An antibody Fv against the LexA repressor

The surface this antibody covered was mostly helical, a stretch of tyrosines and leucines mixed with polar and charged side chains and bordered by loops. It belonged to LexA, a transcriptional repressor from Bacillota. Every structure here was computed, and the effect of each mutation was inferred from the predicted interface rather than measured.

The target sequence was: MYSNLYYKQVEILNFIKYSTNENGYSPSIREIAKGVNLNSSSTVFCHLKKLEKLGYIKRKPNQPRSIIVLD

The starting antibody was: VH: EVQLVQSGAEVKKPGASVKVSCKASGYTSRKGAYHWVRQAPGQGLEWIGGISLSLDVDFYRRKFQGRVTMTADTSTSTVYMELSSLRSEDTAVYYCARTKGLGLYFAYWGQGTLVTVSS VL: DVQVTQSPSSLSASVGDRVTITCRSSESLSGGWGSLGLSWYLHKPGKAPQLLIYERKKRASGVPDRFSGSGSGTDFTLTISSLQPEDFATYYCQQSHGLPWTFGQGTKVEIK

Predicted starting complex, target first:
């Protein structure tokens, strides 16, 4: 079964990698939303929580720009 | 360090189904996604779809939608691709491939499985 | 769907030659992160494809530094700075900026 949800998580992770490499700091949730064409920061936040639970990223709660991509 | 070993060649008649396995060994985290790519005789590489065990999703190229199913057995570290309603143009070498994490590239490839569809 | 088209379809070259293969995408792989979705593979008959270049320009593990990738937007290149006997193969570019992921038609590099 194909899911746009899967590809959106791929996009989010790779946007974070690119943005962090270009800027020297991780993107905010709002920047991620814009970068992957999502209308809602809460939608991005839900994706980030799933990515974190599954070990793709780590982040500090309530600290903006704290996302680190794990390999 | 990840090695992908696929099941052996298959000969099928039109209308049948084929199920190809791909067993992963070595260091295999749940973070990688498994994809299937085929190459028909004299043709280039064609992406079929993939499965992510950690995200619990599967996804298929539109032309295969309805004919392909990808599944996994985590206890044996094996993924499967089943293609039904086979036609002669489905004759190809089928490769499983794996990404690193949610990477945008295939870091690891199986040896390929020849599927021949003939009457 | 994003299509990628390779040029040339085949070429003949001698050991030591510089070889350049181009990959043109039907849509810009823009947005910065989009160029991470361009990779190159080597494929020899009877063998599995082998990753050469990922994320536009990064060499995969064990790939000699004579291989390099470059480009942006719609135009990308694979360069082999000094062709070696083991480099005679078919080369594929692949985009993963958008689903479905697609491969170029391949470029066969033959010994002259």
């Amino acid at each position: 079964m194909y899911s746009n949800l899967y590809y959106k998580q791929v996009e989010i992770l790779n946007f974070i990698k690119y943005s962090t490499n270009e800027n020297g700091y991780s993107p905010s949730i709002r920047e991620i939303a814009k970068g992957v064409n999502l209308n809602s920061s809460s939608t991005v936040f839900c994706h980030l929580k799933k990515l974190e639970k599954l070990g793709y990223i780590k982040r500090k709660p309530n600290q903006p720009r704290s996302i680190i991509v794990l390999d | 360090e990840v090695q992908l070993v696929q099941s052996g060649a298959e000969v099928k008649k039109p209308g049948a189904s084929v199920k190809v396995s791909c067993k992963a060994s070595g260091y295999t985290s749940r973070k990688g996604a498994y994809h299937w790519v085929r190459q028909a005789p004299g043709q280039g590489l064609e992406w079929i779809g993939g499965i992510s065990l950690s995200l619990d999703v599967d996804f298929y190229r539109r032309k295969f939608q309805g004919r392909v199913t990808m599944t996994a057995d985590t206890s044996t570290s094996t993924v499967y691709m089943e293609l039904s309603s086979l036609r002669s143009e489905d004759t190809a070498v089928y490769y499983c491939a794996r990404t690193k994490g949610l990477g945008l590239y295939f870091a690891y490839w199986g040896q390929g499985t020849l599927v021949t569809v003939s009457s | 769907d994003v299509q990628v088209t390779q040029s040339p379809s085949s070429l003949s070259a001698s050991v030591g030659d510089r070889v350049t293969i181009t990959c043109r995408s039907s849509e810009s792989l823009s947005g910065g992160w989009g160029s991470l979705g361009l990779s190159w593979y080597l494929h020899k008959p009877g063998k599995a494809p082998q990753l050469l270049i990922y994320e536009r320009k990064k060499r995969a593990s064990g790939v000699p530094d004579r291989f390099s990738g470059s480009g942006s937007g719609t135009d990308f290149t694979l360069t082999i700075s000094s062709l070696q006997p083991e480099d005679f193969a078919t080369y594929y570019c692949q985009q993963s900026h958008g689903l479905p992921w697609t491969f170029g038609q391949g470029t066969k590099v033959e010994i002259k």

I'll mark antibody residues HC for the heavy chain and LC for the light chain, numbered sequentially along each. Residues with neither label belong to the target.

At the start, the second HC binding loop, CDR-H2, gathered around target Tyr6. From CDR-H3, HC Leu102 reached target Val10, Leu13 and Tyr56, while the LC covered Tyr7 and the helix out to Tyr18. Each mutant was made from the running best and compared with it.

We begin with HC Ser52Arg, which lowered predicted binding. The serine, in CDR-H2, had rested against target Tyr6. The arginine mutant could not be placed reliably, so its contacts were unknown, though a long, charged side chain may have been hard to fit there. The starting design remained the running best.

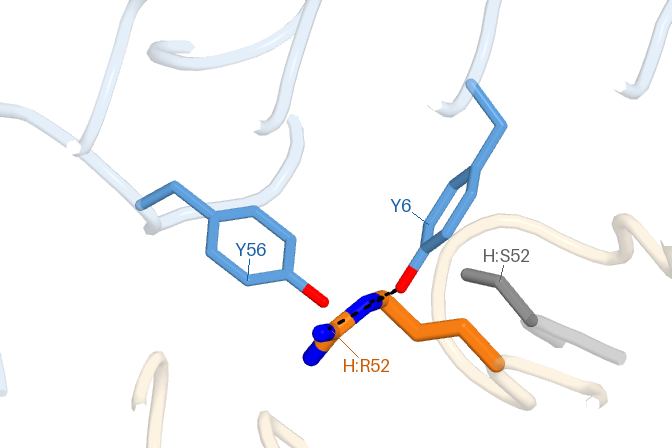
HC Ser52Arg is shown with the old side chain in gray, the new one in orange, and target Tyr6 and Tyr56 in blue. These views use one predicted model apiece and draw its polar contacts as dashes; the text goes by what most predictions agree on, which may be fewer bonds.

According to the prediction, HC Ser52Asn made the antibody better at holding the target. Asparagine kept the contact with Tyr6 and added a hydrogen bond to Tyr56, while HC Ser54 lost its own. At target Tyr7, a hydrogen bond from LC Trp101 replaced those from the backbone of LC His97 and LC Gly98. A compact amide seemed to offer useful reach without arginine's bulk, and the mutation was carried forward.

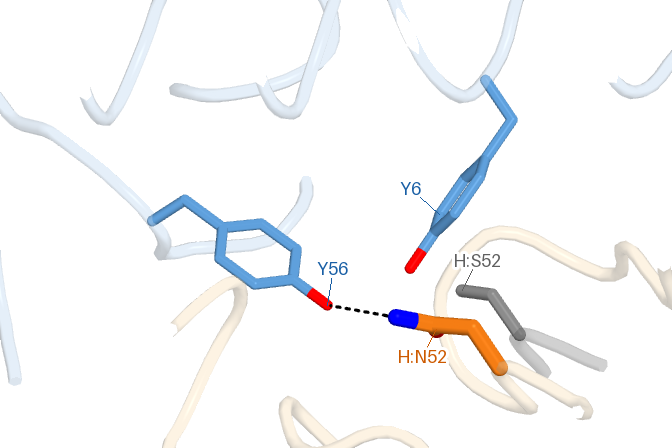
HC Ser52Asn is shown beside target Tyr6 and Tyr56.

The next mutant modeled was HC Gly101Tyr, and it appeared to impair binding. This CDR-H3 glycine had only grazed target Tyr56. The tyrosine lay against Asp71, and elsewhere LC Trp101 gained packing on Tyr7 while LC Leu36 lost it on Asn14. Making room for a large ring may have shifted the fit, and the mutation was dropped.

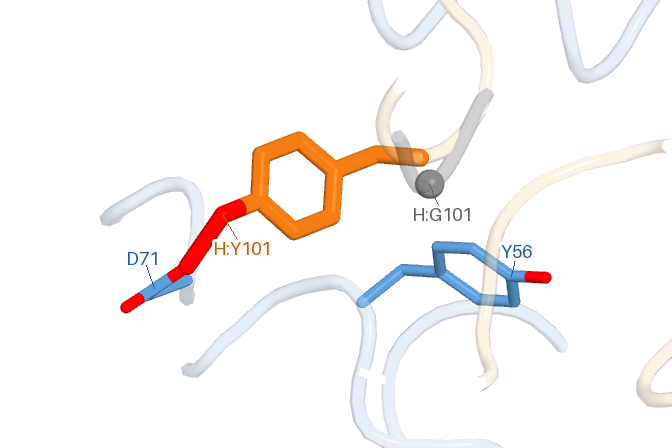
HC Gly101Tyr is shown with target Tyr56 and Asp71.

At the same position, HC Gly101Ser raised predicted binding. Serine brushed target Leu13, Tyr56 and Leu70, and HC Lys31 stopped packing against Gly55. Such light contacts did not fully explain the gain, but a small side chain may have suited a space too tight for tyrosine. This mutant became the running best.

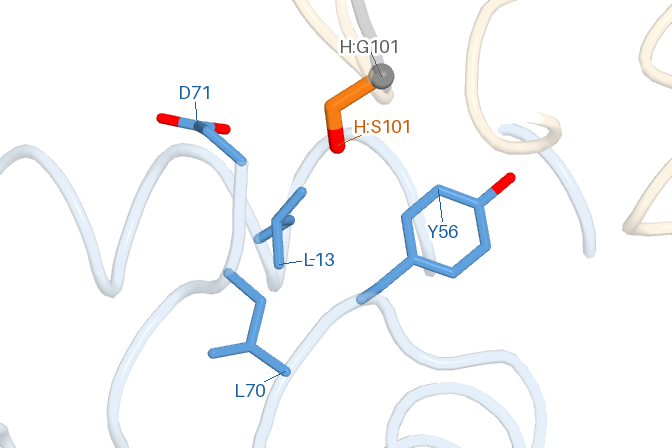
HC Gly101Ser is shown among target Leu13, Tyr56, Leu70 and Asp71.

The prediction for HC Val57Thr, in CDR-H2, was a weaker hold on the target. Both side chains leaned on Tyr6, and LC Trp101 even gained a contact with Tyr7. Threonine has nearly the shape of valine but swaps a methyl for a hydroxyl, so the likely cost was added polarity against an aromatic ring. Valine stayed.

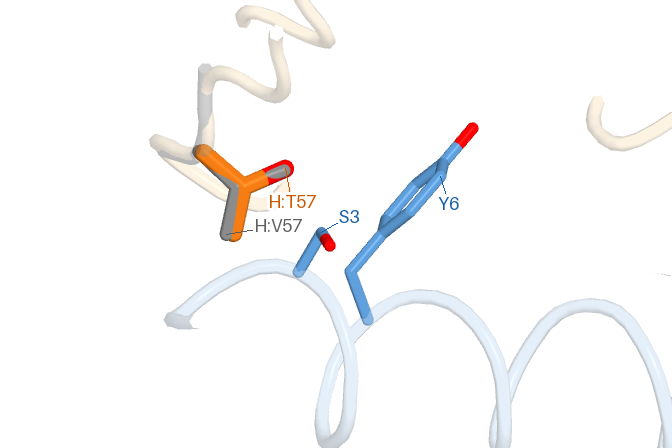
HC Val57Thr is shown near target Ser3 and Tyr6.

When HC Leu102Ala was modeled, it appeared to impair binding severely. Leucine had nestled against target Val10, Leu13 and Tyr56, and of these alanine reached only Leu13. The backbone hydrogen bond to Asn14 survived, and HC Gln65 picked up a contact with target Met1. The damage therefore probably came from leaving a hydrophobic patch poorly covered, and leucine was retained.

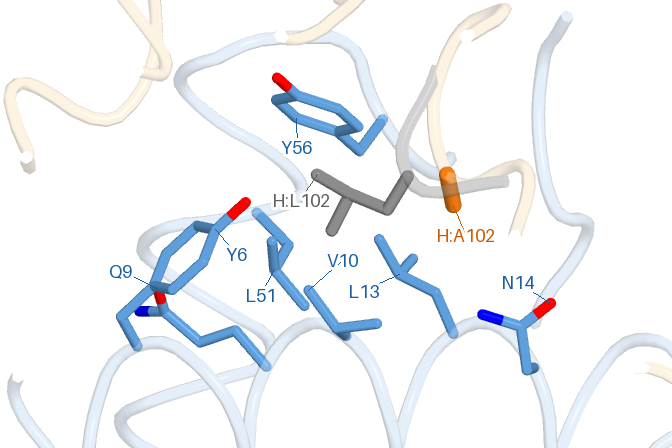
HC Leu102Ala is shown with target residues including Val10, Leu13, Asn14 and Tyr56.

Back in CDR-H2, HC Val57Glu lowered predicted binding and was set aside. Glutamate still met target Tyr6, as valine had, so the contacts alone gave no explanation. A carboxylate is costly to shield from water, and as with threonine, the result suggested a preference for a nonpolar side chain.

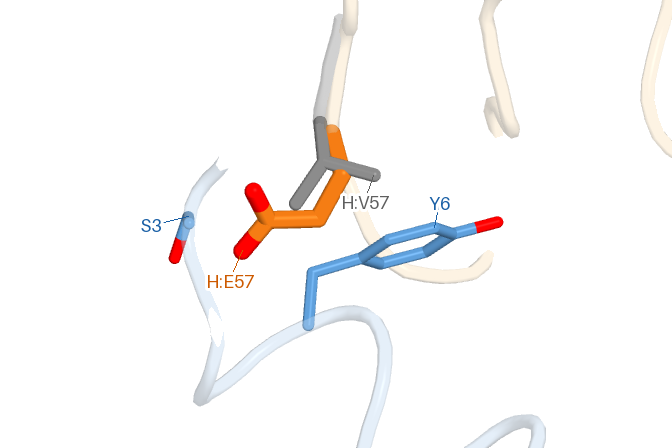
HC Val57Glu is shown beside target Ser3 and Tyr6.

According to the prediction, HC Leu55Ser made the antibody far worse at holding the target. This CDR-H2 leucine had spanned target Tyr6, Lys50, Leu54 and Tyr56, whereas serine only skimmed Tyr6 and Leu54. HC Ser54 traded its packing on Tyr56 for a hydrogen bond, and HC Leu102 gained contact with Tyr6. Those adjustments apparently could not replace the lost nonpolar surface, and the running best stood.

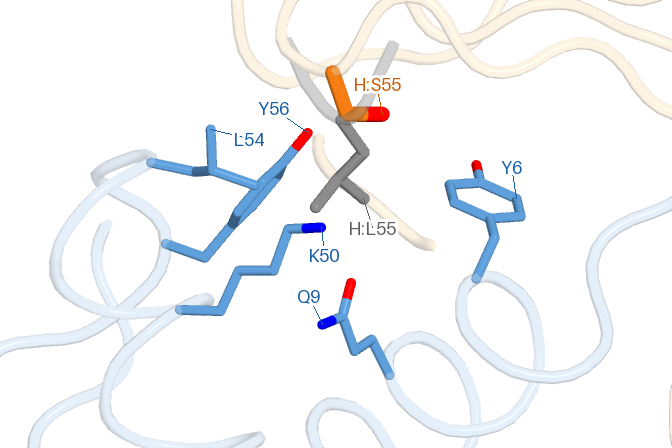
HC Leu55Ser is shown with target Tyr6, Gln9, Lys50, Leu54 and Tyr56.

The modeled mutation HC Val57Pro appeared to weaken binding. Proline sat against target Ser3 instead of Tyr6. HC Ser54 also moved from Tyr56 to target Leu54, and LC His97 regained its backbone hydrogen bond to Tyr7. Proline is nonpolar, but it constrains the backbone and may have reshaped the loop at the expense of the Tyr6 contact. It was not kept.

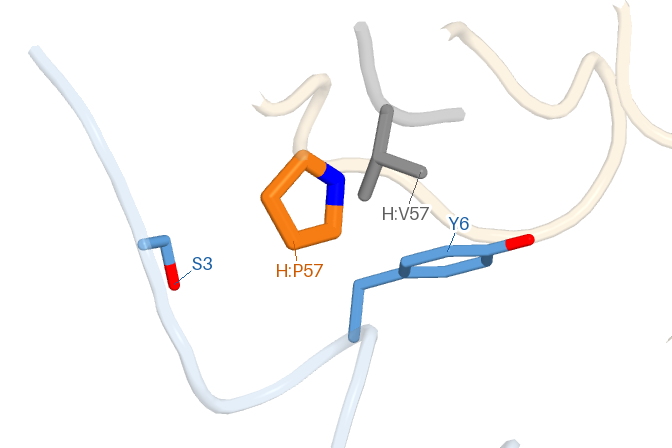
HC Val57Pro is shown with target Ser3 and Tyr6.

In CDR-H1, HC Ala33Tyr sharply lowered predicted binding and was discarded. Alanine had made only glancing contact with target Tyr6, and the mutant gave no trustworthy arrangement of the complex. Crowding by the large ring was plausible, though unconfirmed, since a residue that touches little does not necessarily have room to grow.

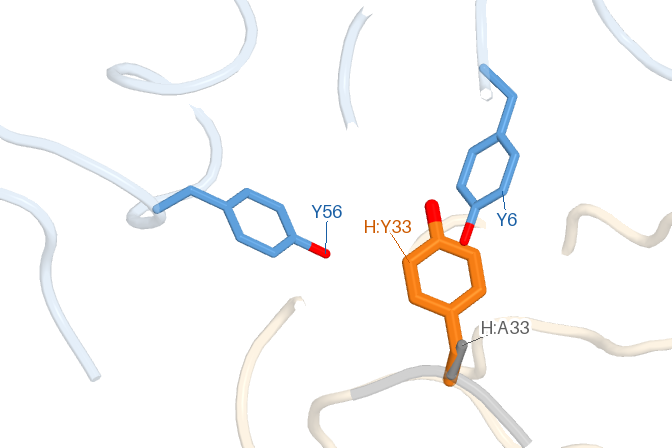
HC Ala33Tyr is shown laid onto the earlier design's pose, with target Tyr6 and Tyr56.

By the prediction, LC Pro100Val left the antibody about as good at holding the target as before. The CDR-L3 proline had rested on target Tyr2, while valine found no lasting partner. LC Ser96 and LC Trp101 lost their hydrogen bonds to Tyr7, but HC Asn52 gained one to Tyr6, HC Leu102 met that same ring, and HC Lys31 returned to Gly55. Gains and losses may have canceled, and proline stayed.

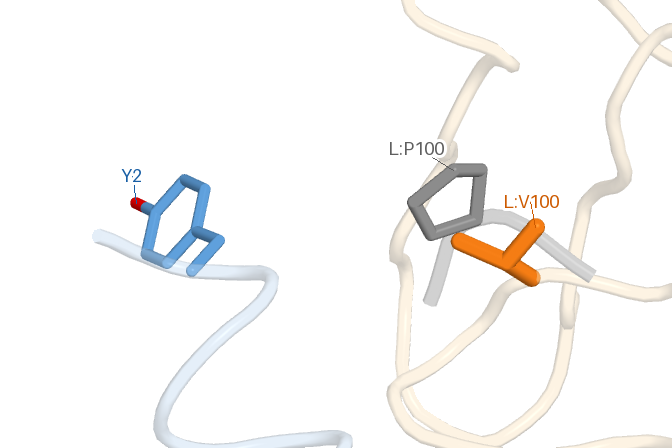
LC Pro100Val is shown beside target Tyr2.

Next to be modeled was HC Leu55Phe, which appeared to enhance binding. Phenylalanine kept leucine's contacts with target Tyr6, Lys50, Leu54 and Tyr56 and extended to Gln9, while HC Asn52 gained a hydrogen bond to Tyr6. Taken with the serine mutant, this suggested a site that rewarded a broad hydrophobic side chain. The mutation joined the running best.

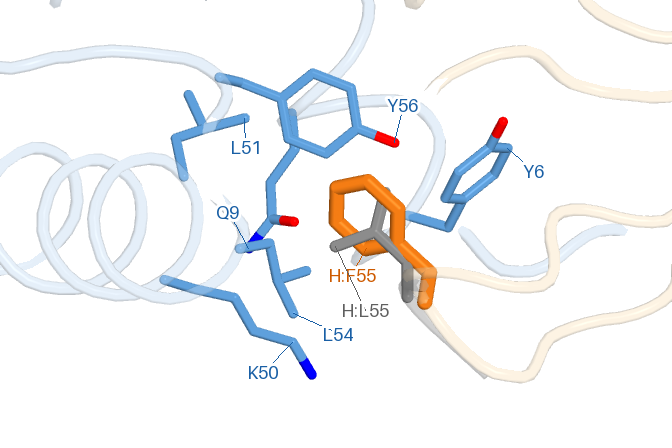
HC Leu55Phe is shown among target Tyr6, Gln9, Lys50, Leu51, Leu54 and Tyr56.

In CDR-L3, LC Gly98Ala kept predicted binding roughly steady. Both residues made only faint contact with target Tyr7. Farther away, LC Trp33 lost a hydrogen bond to the Gly35 backbone, LC Leu36 left Asn14, and LC Glu55 lost its salt bridge to Lys17. The contacts did not reveal why those losses cost so little. Glycine was retained.

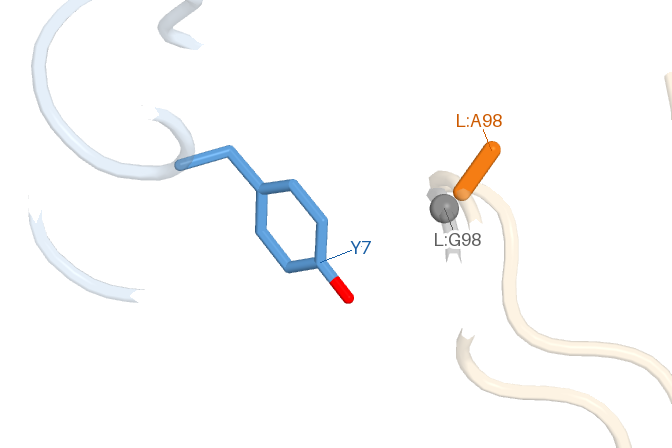
LC Gly98Ala is shown next to target Tyr7.

According to the prediction, LC Leu99Gly loosened the antibody's hold. Leucine had lain against target Tyr7, which glycine hardly reached, and the hydrogen bonds to Tyr7 from LC Ser96 and LC Trp101 disappeared. The same bonds had gone in LC Pro100Val with little net effect, so the lost packing or a more flexible loop may have mattered more. The mutation was dropped.

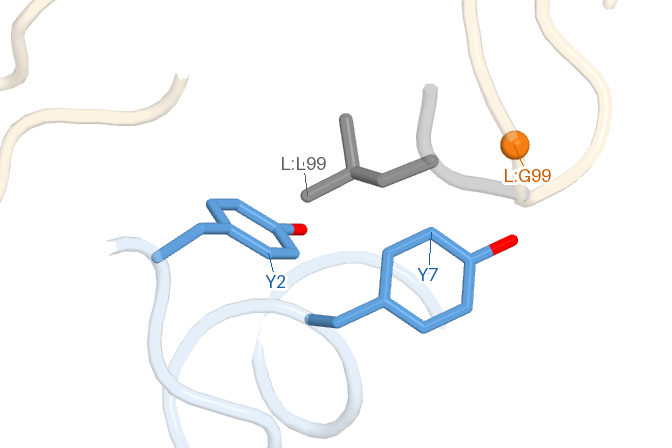
LC Leu99Gly is shown with target Tyr2 and Tyr7.

When HC Arg30Ser was modeled, it appeared to leave binding essentially unaffected. Neither residue at this CDR-H1 position engaged the target consistently, which probably explained the tolerance, although HC Lys31 lost a hydrogen bond to the backbone of target Leu70. The running best was unchanged.

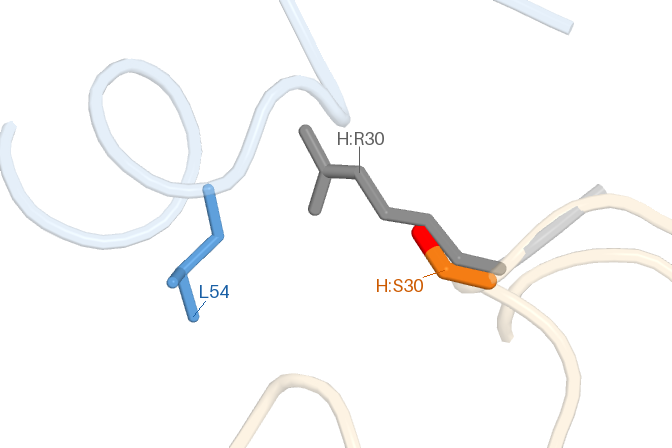
HC Arg30Ser is shown with target Leu54.

The best design overall carried HC Ser52Asn, HC Gly101Ser and HC Leu55Phe. It was predicted to bind far better than the start, and its interface was modeled with confidence.

Its sequence was: VH: EVQLVQSGAEVKKPGASVKVSCKASGYTSRKGAYHWVRQAPGQGLEWIGGINLSFDVDFYRRKFQGRVTMTADTSTSTVYMELSSLRSEDTAVYYCARTKSLGLYFAYWGQGTLVTVSS VL: DVQVTQSPSSLSASVGDRVTITCRSSESLSGGWGSLGLSWYLHKPGKAPQLLIYERKKRASGVPDRFSGSGSGTDFTLTISSLQPEDFATYYCQQSHGLPWTFGQGTKVEIK

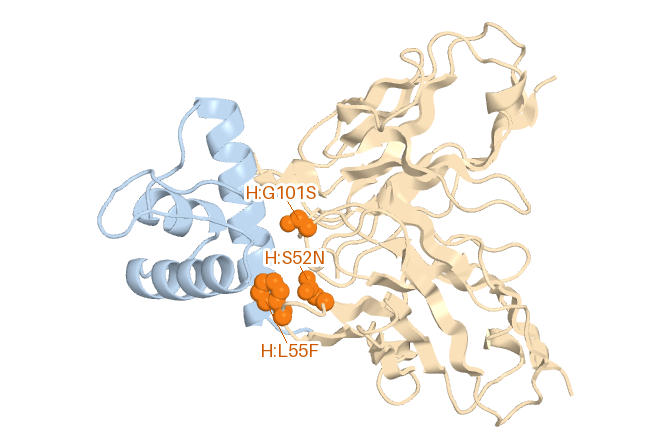
The whole complex is shown with the target in pale blue, the antibody in pale orange, and the side chains from HC Ser52Asn, HC Leu55Phe and HC Gly101Ser as orange spheres.

So what did this target want from a binder? Above all, the predictions favored substantial hydrophobic side chains, with phenylalanine at HC 55 spanning target Tyr6, Leu54 and Tyr56, and leucine at HC 102 covering Val10, Leu13 and Tyr56. They also favored valine at HC 57 against Tyr6 and leucine at LC 99 against Tyr7. Beside these, compact polar residues fared best, namely asparagine at HC 52 and serine at HC 101. HC Lys31 bonded to the backbone of the target's loops, and LC Trp33 lay against Phe15 and Tyr18, though neither was varied.

The predictions argued against shrinking the hydrophobic residues at HC 55, HC 102 and LC 99, against a polar residue or proline at HC 57, and against bulky side chains at HC 33, HC 52 and HC 101.